A histidine that receives and passes on a phosphoryl group during bacterial sugar uptake is the signature residue of the phosphocarrier protein HPr. The target here is HPr from the Terrabacteria group, and the binder is a helical miniprotein of 93 residues.

Target sequence: MKTIEYTIKNSIGLHARPAAIFVKKANEFISDIKILKDGKEANAKSIINVMSLGAVKGSEISLQAKGDDESEALDALTELLDSFVEEY

Starting binder: SAELERNIKAFVDAVSAYFRKRKEGKSVKDIVDRLAAILVVMGGIDDDDFDEVEELLASSSSPEEAARRILERFGFKGADRVVEEVREHVESQ

In silico complex, binder last:
Amino acid sequence: MKTIEYTIKNSIGLHARPAAIFVKKANEFISDIKILKDGKEANAKSIINVMSLGAVKGSEISLQAKGDDESEALDALTELLDSFVEEY
Amino acid sequence: SAELERNIKAFVDAVSAYFRKRKEGKSVKDIVDRLAAILVVMGGIDDDDFDEVEELLASSSSPEEAARRILERFGFKGADRVVEEVREHVESQ
Repeated sequence: MKTIEYTIKNSIGLHARPAAIFVKKANEFISDIKILKDGKEANAKSIINVMSLGAVKGSEISLQAKGDDESEALDALTELLDSFVEEY
Repeated sequence: SAELERNIKAFVDAVSAYFRKRKEGKSVKDIVDRLAAILVVMGGIDDDDFDEVEELLASSSSPEEAARRILERFGFKGADRVVEEVREHVESQ
């Protein structure tokens, strides 16, 4: 299991469009992936779970991945989150 | 799969909520965005399709009609079953 810390940087956070893109990317990986925020836990592969977190710009989250592709999953998701700064 | 079932349930809830909010004269912006995001995850649309989803919702007279038109427009399988779930959900309100 691998865990990283991430601070949400994009203006609208993990709302509708960026959340959907994030969830689709997470579903490309075999690993179980969770997002933790303010004591809440979300399945990163569930759009309803991710949108329910209320992650906005400045939110501190933890990404956890457990599985054979856990490192690749976290690298890809971090890169994706960084890309939202330019688009969202 | 469990994820597909969660997404179908979320879609059914959201379509029904859209029509309830529209009838009450409340803003539908957040629910349209939620619906479109669910459809992106279900695999039939991308973020360029959000305006068309809104148009299909706005031009439909019932949750059942909107669900059928959206699911058929974007090629989702099993539309008949999901439309029946929408009808049952609306009737239980």

All structures and changes in binding are computed, and none is confirmed by measurement.

The binder initially lies beside the target's His15. Its first two helices meet the target's Ala16, Ala20, Val23, Asn27, Ile47, Ile48 and Met51, and its third reaches Arg17 and Tyr88. Each design mutates the template, meaning the best binder so far. Mutated positions always belong to the binder.

## Design 1

The predicted consequence of p.Ile38Phe + p.Phe50Asn is a loss of binding. In the template, Ile38 (helix 2) rests on target Ile48, and Phe50 (helix 3) on target Arg17. The variant cannot be placed reliably, perhaps because a new ring crowds the first contact or asparagine leaves the second uncovered.

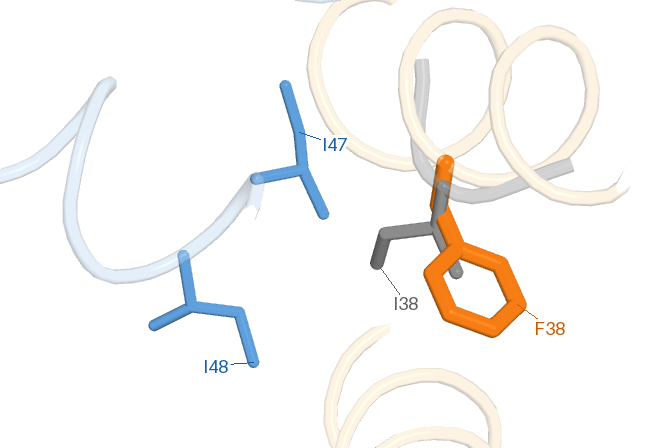
The site of p.Ile38Phe with target Ile47 and Ile48, showing the old side chain in gray, the new in orange and target residues in blue. The close-ups each come from a single predicted structure, whose polar contacts are dashed; a bond that most other predictions lack is treated as absent in the text.

## Design 2

The binder with p.Arg6Leu + p.Ile38Val + p.Val41Thr is predicted to underperform the template. Arg6 (helix 1) only grazes target Ser46, whereas Val41 (helix 2) sits among target Ala20, Val23 and Ile47. No dependable complex emerges. Threonine brings a hydroxyl to that nonpolar patch, and valine at 38 may fall short of target Ile48.

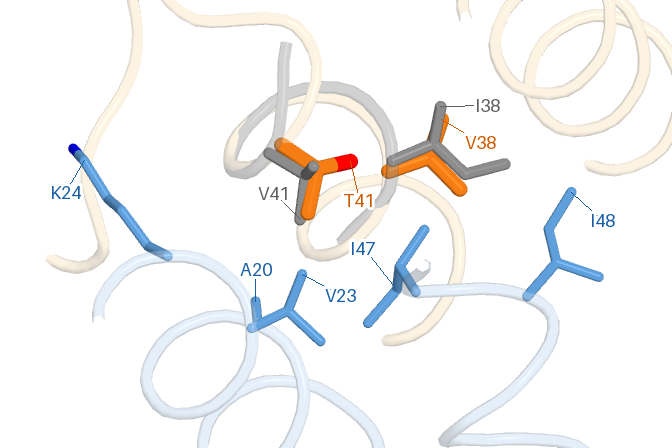
The mutations p.Val41Thr + p.Ile38Val near target Ala20, Val23, Ile47 and Ile48.

## Design 3

In the p.Asn7Trp + p.Ala37Leu + p.Val40Glu + p.Asp47Lys variant, the computed interaction is weakened. Two small helix 2 side chains become bulky or charged: Ala37, against target Ala16 and Ile47, and Val40, against target Ala20. Lysine replaces an acid beside target Arg17, inviting repulsion, while tryptophan enlarges a marginal helix 1 contact with target Ile47. Any of these could explain the uncertain placement.

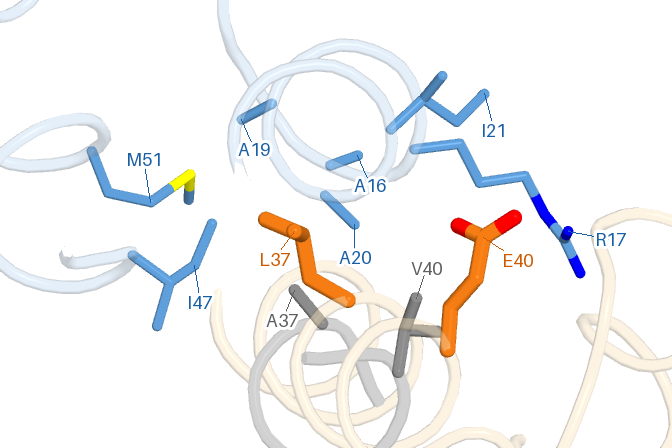
The mutations p.Ala37Leu + p.Val40Glu near target Ala16, Arg17, Ala20 and Ile47.

## Design 4

Once p.Phe74Tyr + p.Glu88Arg is introduced, the binder is expected to grip about as tightly as the template. These positions, in helices 4 and 5, make no lasting target contact before or after. The starting binder remains the template.

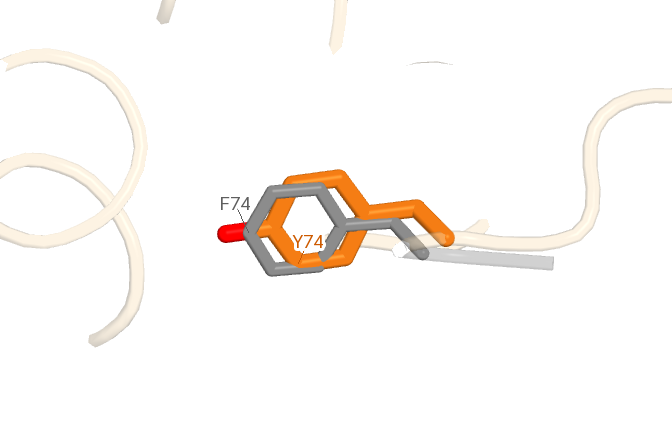
The site of p.Phe74Tyr, with no target residue close enough to draw.

## Design 5

For p.Asn7Glu + p.Asp33Glu + p.Val40Leu + p.Gly43Ala, the predicted consequence is a gain. Leu40 keeps the contact with target Ala20, Glu7 still skims target Ile47, and Glu33 (helix 2) eases away from target Ala16. Ala43 makes no steady contact but may stabilize helix 2.

Elsewhere, binder Glu3 now packs against and hydrogen-bonds to target Ser46, while binder Ala37 loses target Ile47 and binder Asp47 loses its hydrogen bond to target Tyr88. No single mutation can be credited, and all four enter the template.

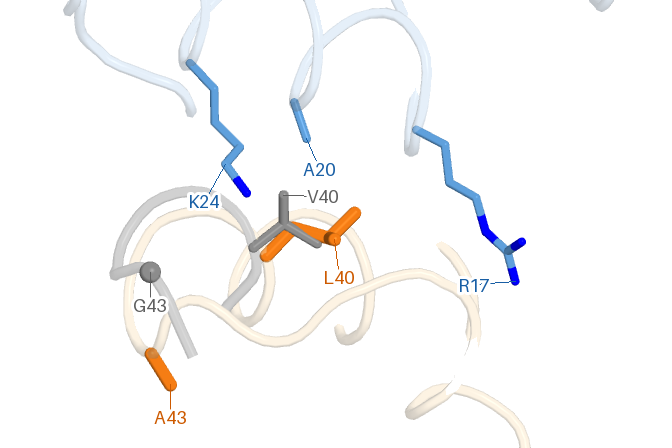
The mutations p.Val40Leu + p.Gly43Ala near target Arg17, Ala20 and Lys24.

## Design 6

The binder with p.Arg6Leu + p.Ala10Asn + p.Asp47Tyr is predicted to fall far below the template. Tyrosine cannot keep the salt bridge that Asp47 (helix 3) makes with target Arg17. In helix 1, a polar amide replaces the methyl resting on target Ile48, and Arg6 has only glancing contacts to lose. The first two changes seem likelier reasons why no convincing complex forms.

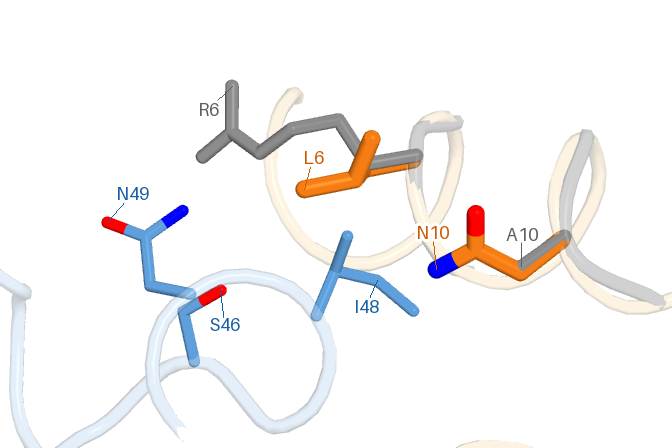
The mutations p.Ala10Asn + p.Arg6Leu, laid onto the template's pose, near target Ser46, Ile48 and Asn49.

## Design 7

In the p.Glu7Ile + p.Ala10Trp + p.Leu40Pro + p.Val41Ser variant, the modelled interaction is greatly weakened. Position 7 is peripheral, but tryptophan probably overfills the space beside target Ile48. Proline may distort helix 2 over target Ala20, and serine offers little to the nonpolar patch that Val41 covers. The binder's position becomes uncertain.

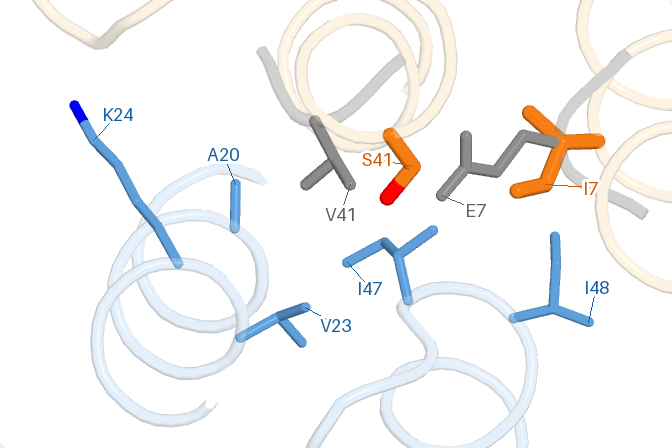
The mutations p.Val41Ser + p.Glu7Ile near target Ala20, Val23, Ile47 and Ile48.

## Design 8

With p.Glu3Ser + p.Glu33Gln + p.Val41Leu, the binder is expected to grip far more loosely, and no reliable pose is found. Serine may be too short to reproduce the hydrogen bond from Glu3 (helix 1) to target Ser46, while position 33 hardly meets target Ala16. Leucine keeps position 41 nonpolar, so any harm there would suggest that shape also matters.

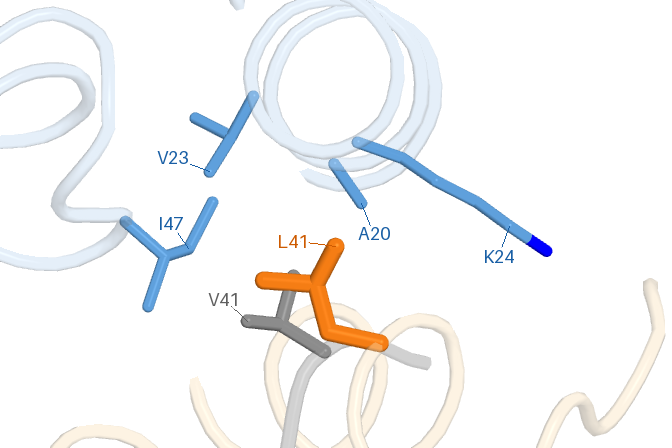
The mutation p.Val41Leu near target Ala20, Val23, Lys24 and Ile47.

## Design 9

The predicted consequence of p.Leu39Phe + p.Ile45Glu is stronger binding. Loop position 45, formerly just brushing target Lys24, now makes a backbone hydrogen bond with it, and an acid plausibly suits this basic neighbour. Position 39 (helix 2) remains without steady contact.

Binder Ile38 gains packing against target Ile48 and Met51, and binder Asp47 against target Ile21, although binder Leu40 leaves target Ala20. Both mutations are carried forward.

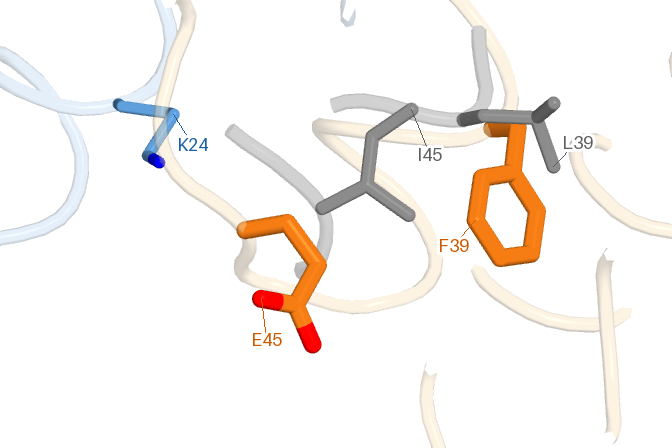
The mutations p.Ile45Glu + p.Leu39Phe, with target Lys24.

## Design 10

The binder with p.Glu3Asn + p.Ala10Val + p.Asp51Tyr is predicted to underperform the template by a wide margin. Tyrosine removes the charge by which Asp51 (helix 3) pairs with target Arg17. Asparagine shortens the reach toward target Ser46, and valine adds bulk beside target Ile48. With no trustworthy pose, these effects cannot be separated.

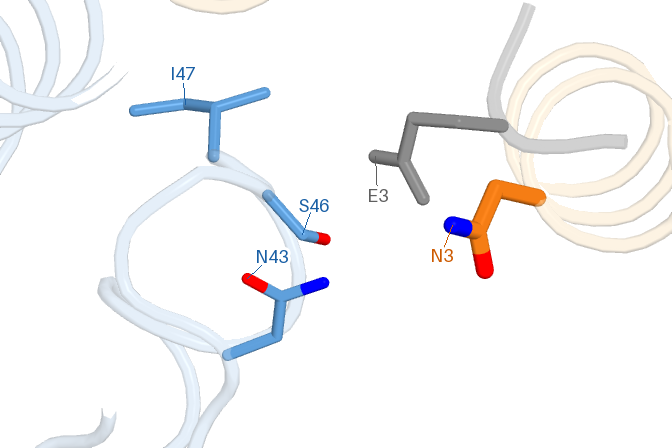
The mutation p.Glu3Asn near target Asn43, Ser46 and Ile47.

## Design 11

In the p.Glu7Asn + p.Arg34Leu variant, the computed interaction is weakened. The restored Asn7 still skims target Ile47, and Leu34 (helix 2) lies against target Met51 as arginine does. However, binder Glu3 loses target Ser46, and binder Ile38 loses target Met51. These losses apparently outweigh the renewed packing of binder Ala37 and Leu40 on target Ile47 and Ala20, respectively.

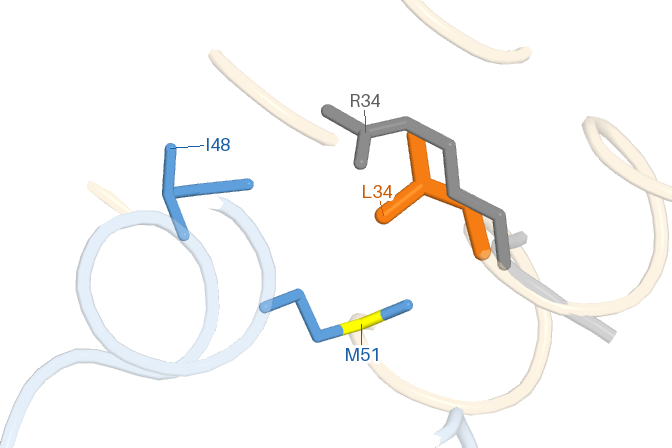
The mutation p.Arg34Leu near target Ile48 and Met51.

## Design 12

Once p.Glu55Arg + p.Phe74Tyr + p.Gly78Glu is introduced, the binder is expected to grip more tightly. These positions, in helix 3, helix 4 and a loop, have no steady target contact in either form, so the interface does not explain the gain. The tyrosine also appears in design 4, which shows no benefit. All three join the template.

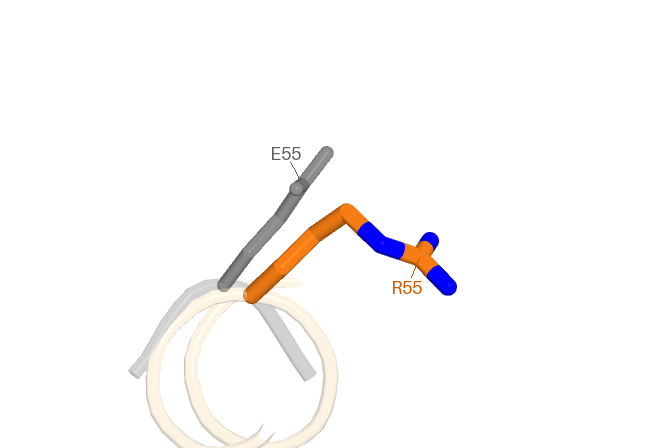
The site of p.Glu55Arg, with no target residue close enough to draw.

## Design 13

For p.Ala37Gly + p.Asp46Tyr, the predicted consequence is a large loss, with no dependable pose. Glycine removes the methyl resting on target Ala16 and may loosen helix 2. Loop residue Asp46 touches target Lys24 only lightly, but tyrosine gives up a potentially helpful negative charge there.

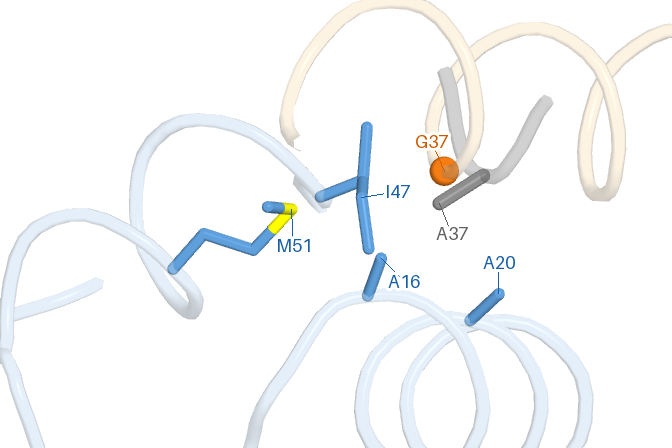
The mutation p.Ala37Gly near target Ala16, Ala20, Ile47 and Met51.

## Design 14

The binder with p.Ala10Leu + p.Ala37Met is predicted to fall far short of the template. The two alanines sit against target Ile48 and Ala16, respectively. Both replacements are nonpolar, so excess bulk at one or both positions is the likeliest reason that the complex cannot be modelled confidently.

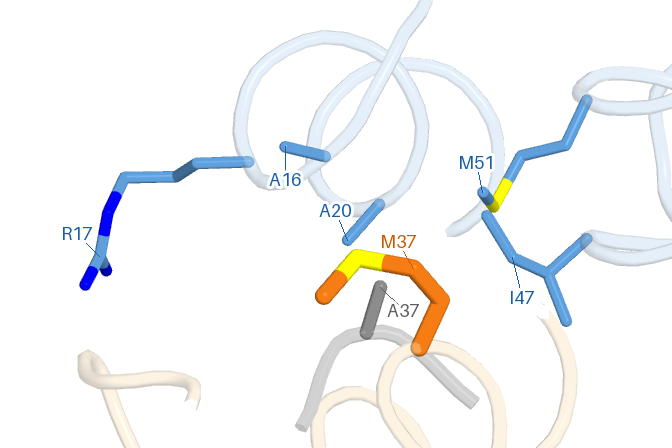
The mutation p.Ala37Met near target Ala16, Ala20, Ile47 and Met51.

## Design 15

In the p.Glu3Ile + p.Ala10Val + p.Val41Pro + p.Phe50Tyr variant, the modelled interaction is much weaker, and the binder docks differently. Ile3 abandons target Ser46 for Lys24 and Asn27, and Val10 scarcely reaches target Ile48. Pro41 keeps target Ala20, Lys24 and Ile47 but loses Val23, while Tyr50 lacks phenylalanine's contact with target Arg17. Each loss may be a cause or a consequence of the shift.

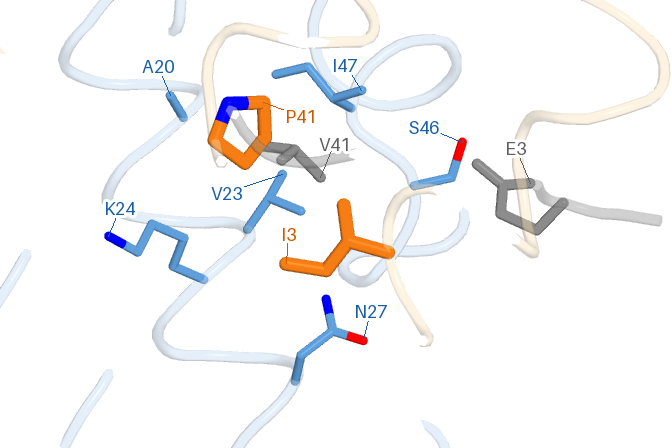
The mutations p.Val41Pro + p.Glu3Ile near target Val23, Lys24, Asn27 and Ser46.

## Design 16

With p.Glu33Pro + p.Arg34Lys, the binder is expected to grip more loosely. Position 33 still grazes target Ala16, and Lys34 keeps the packing against target Met51. The contacts do not explain the loss, though proline may strain helix 2.

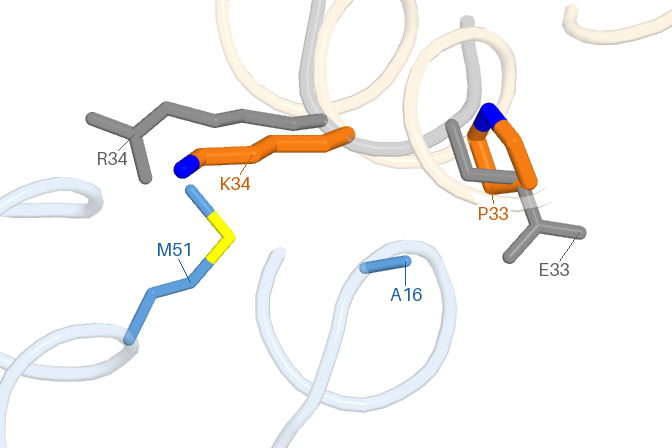
The mutations p.Arg34Lys + p.Glu33Pro near target Ala16 and Met51.

## Design 17

The predicted consequence of p.Val32Ala + p.Glu54Leu is a large gain. Neither position, in helices 2 and 3, contacts the target steadily before or after. Yet binder Asp47 gains a backbone hydrogen bond to target Arg17 and regains the salt bridge seen earlier. An indirect adjustment of helix 3 is one possible explanation. Both mutations are retained.

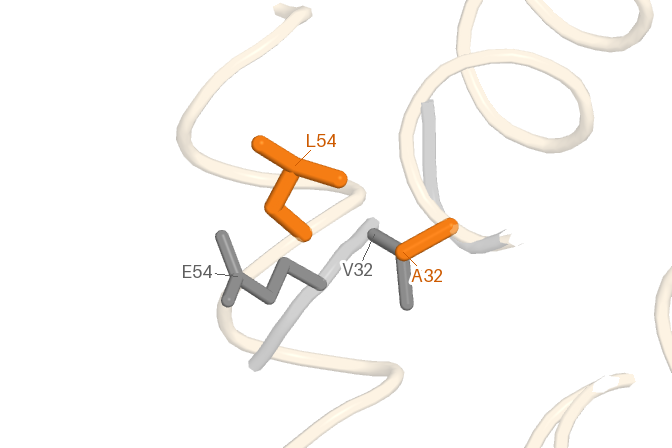
The mutations p.Val32Ala + p.Glu54Leu, with no target residue close enough to draw.

## The resulting interface

Design 17 is the best overall, combining the mutations of designs 5, 9, 12 and 17. Its interface is modelled with confidence, and it is predicted to bind far better than the starting binder.

Final binder: SAELEREIKAFVDAVSAYFRKRKEGKSVKDIAERLAAIFLVMAGEDDDDFDEVLRLLASSSSPEEAARRILERYGFKEADRVVEEVREHVESQ

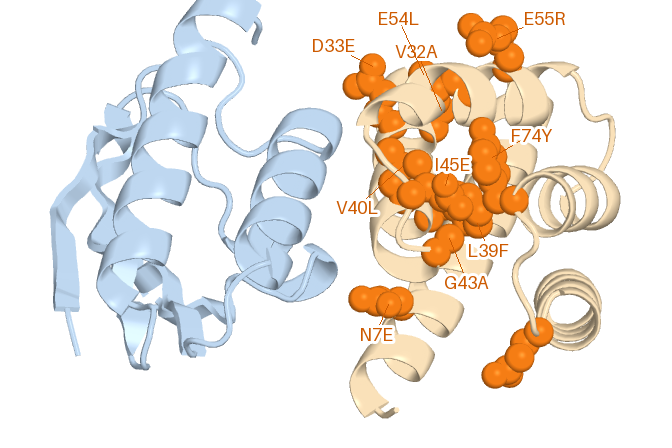
The final complex, with the target in pale blue, the binder in pale orange and side chains that differ from the start as orange spheres.

The predictions favor a closely fitted nonpolar centre on the binder: alanine at 10 against target Ile48, alanine at 37 against target Ala16, and valine at 41 among target Ala20, Val23 and Ile47. Binder Ile38 and Arg34 complete this surface over target Met51.

Around that centre, they favor acids. Binder Asp47 and Asp51 pair with target Arg17, which binder Phe50 also covers. Binder Glu3 hydrogen-bonds to target Ser46, and binder Glu45 makes a backbone hydrogen bond with target Lys24.

The predicted gains come from sets of mutations at the rim or away from the interface, although mutations are never tested singly and individual preferences remain inferences. On that evidence, the changes to avoid are resizing the two alanines, altering the shape or polarity of Val41, placing proline in helix 2, and removing the acids that face the target's Ser46 and Arg17.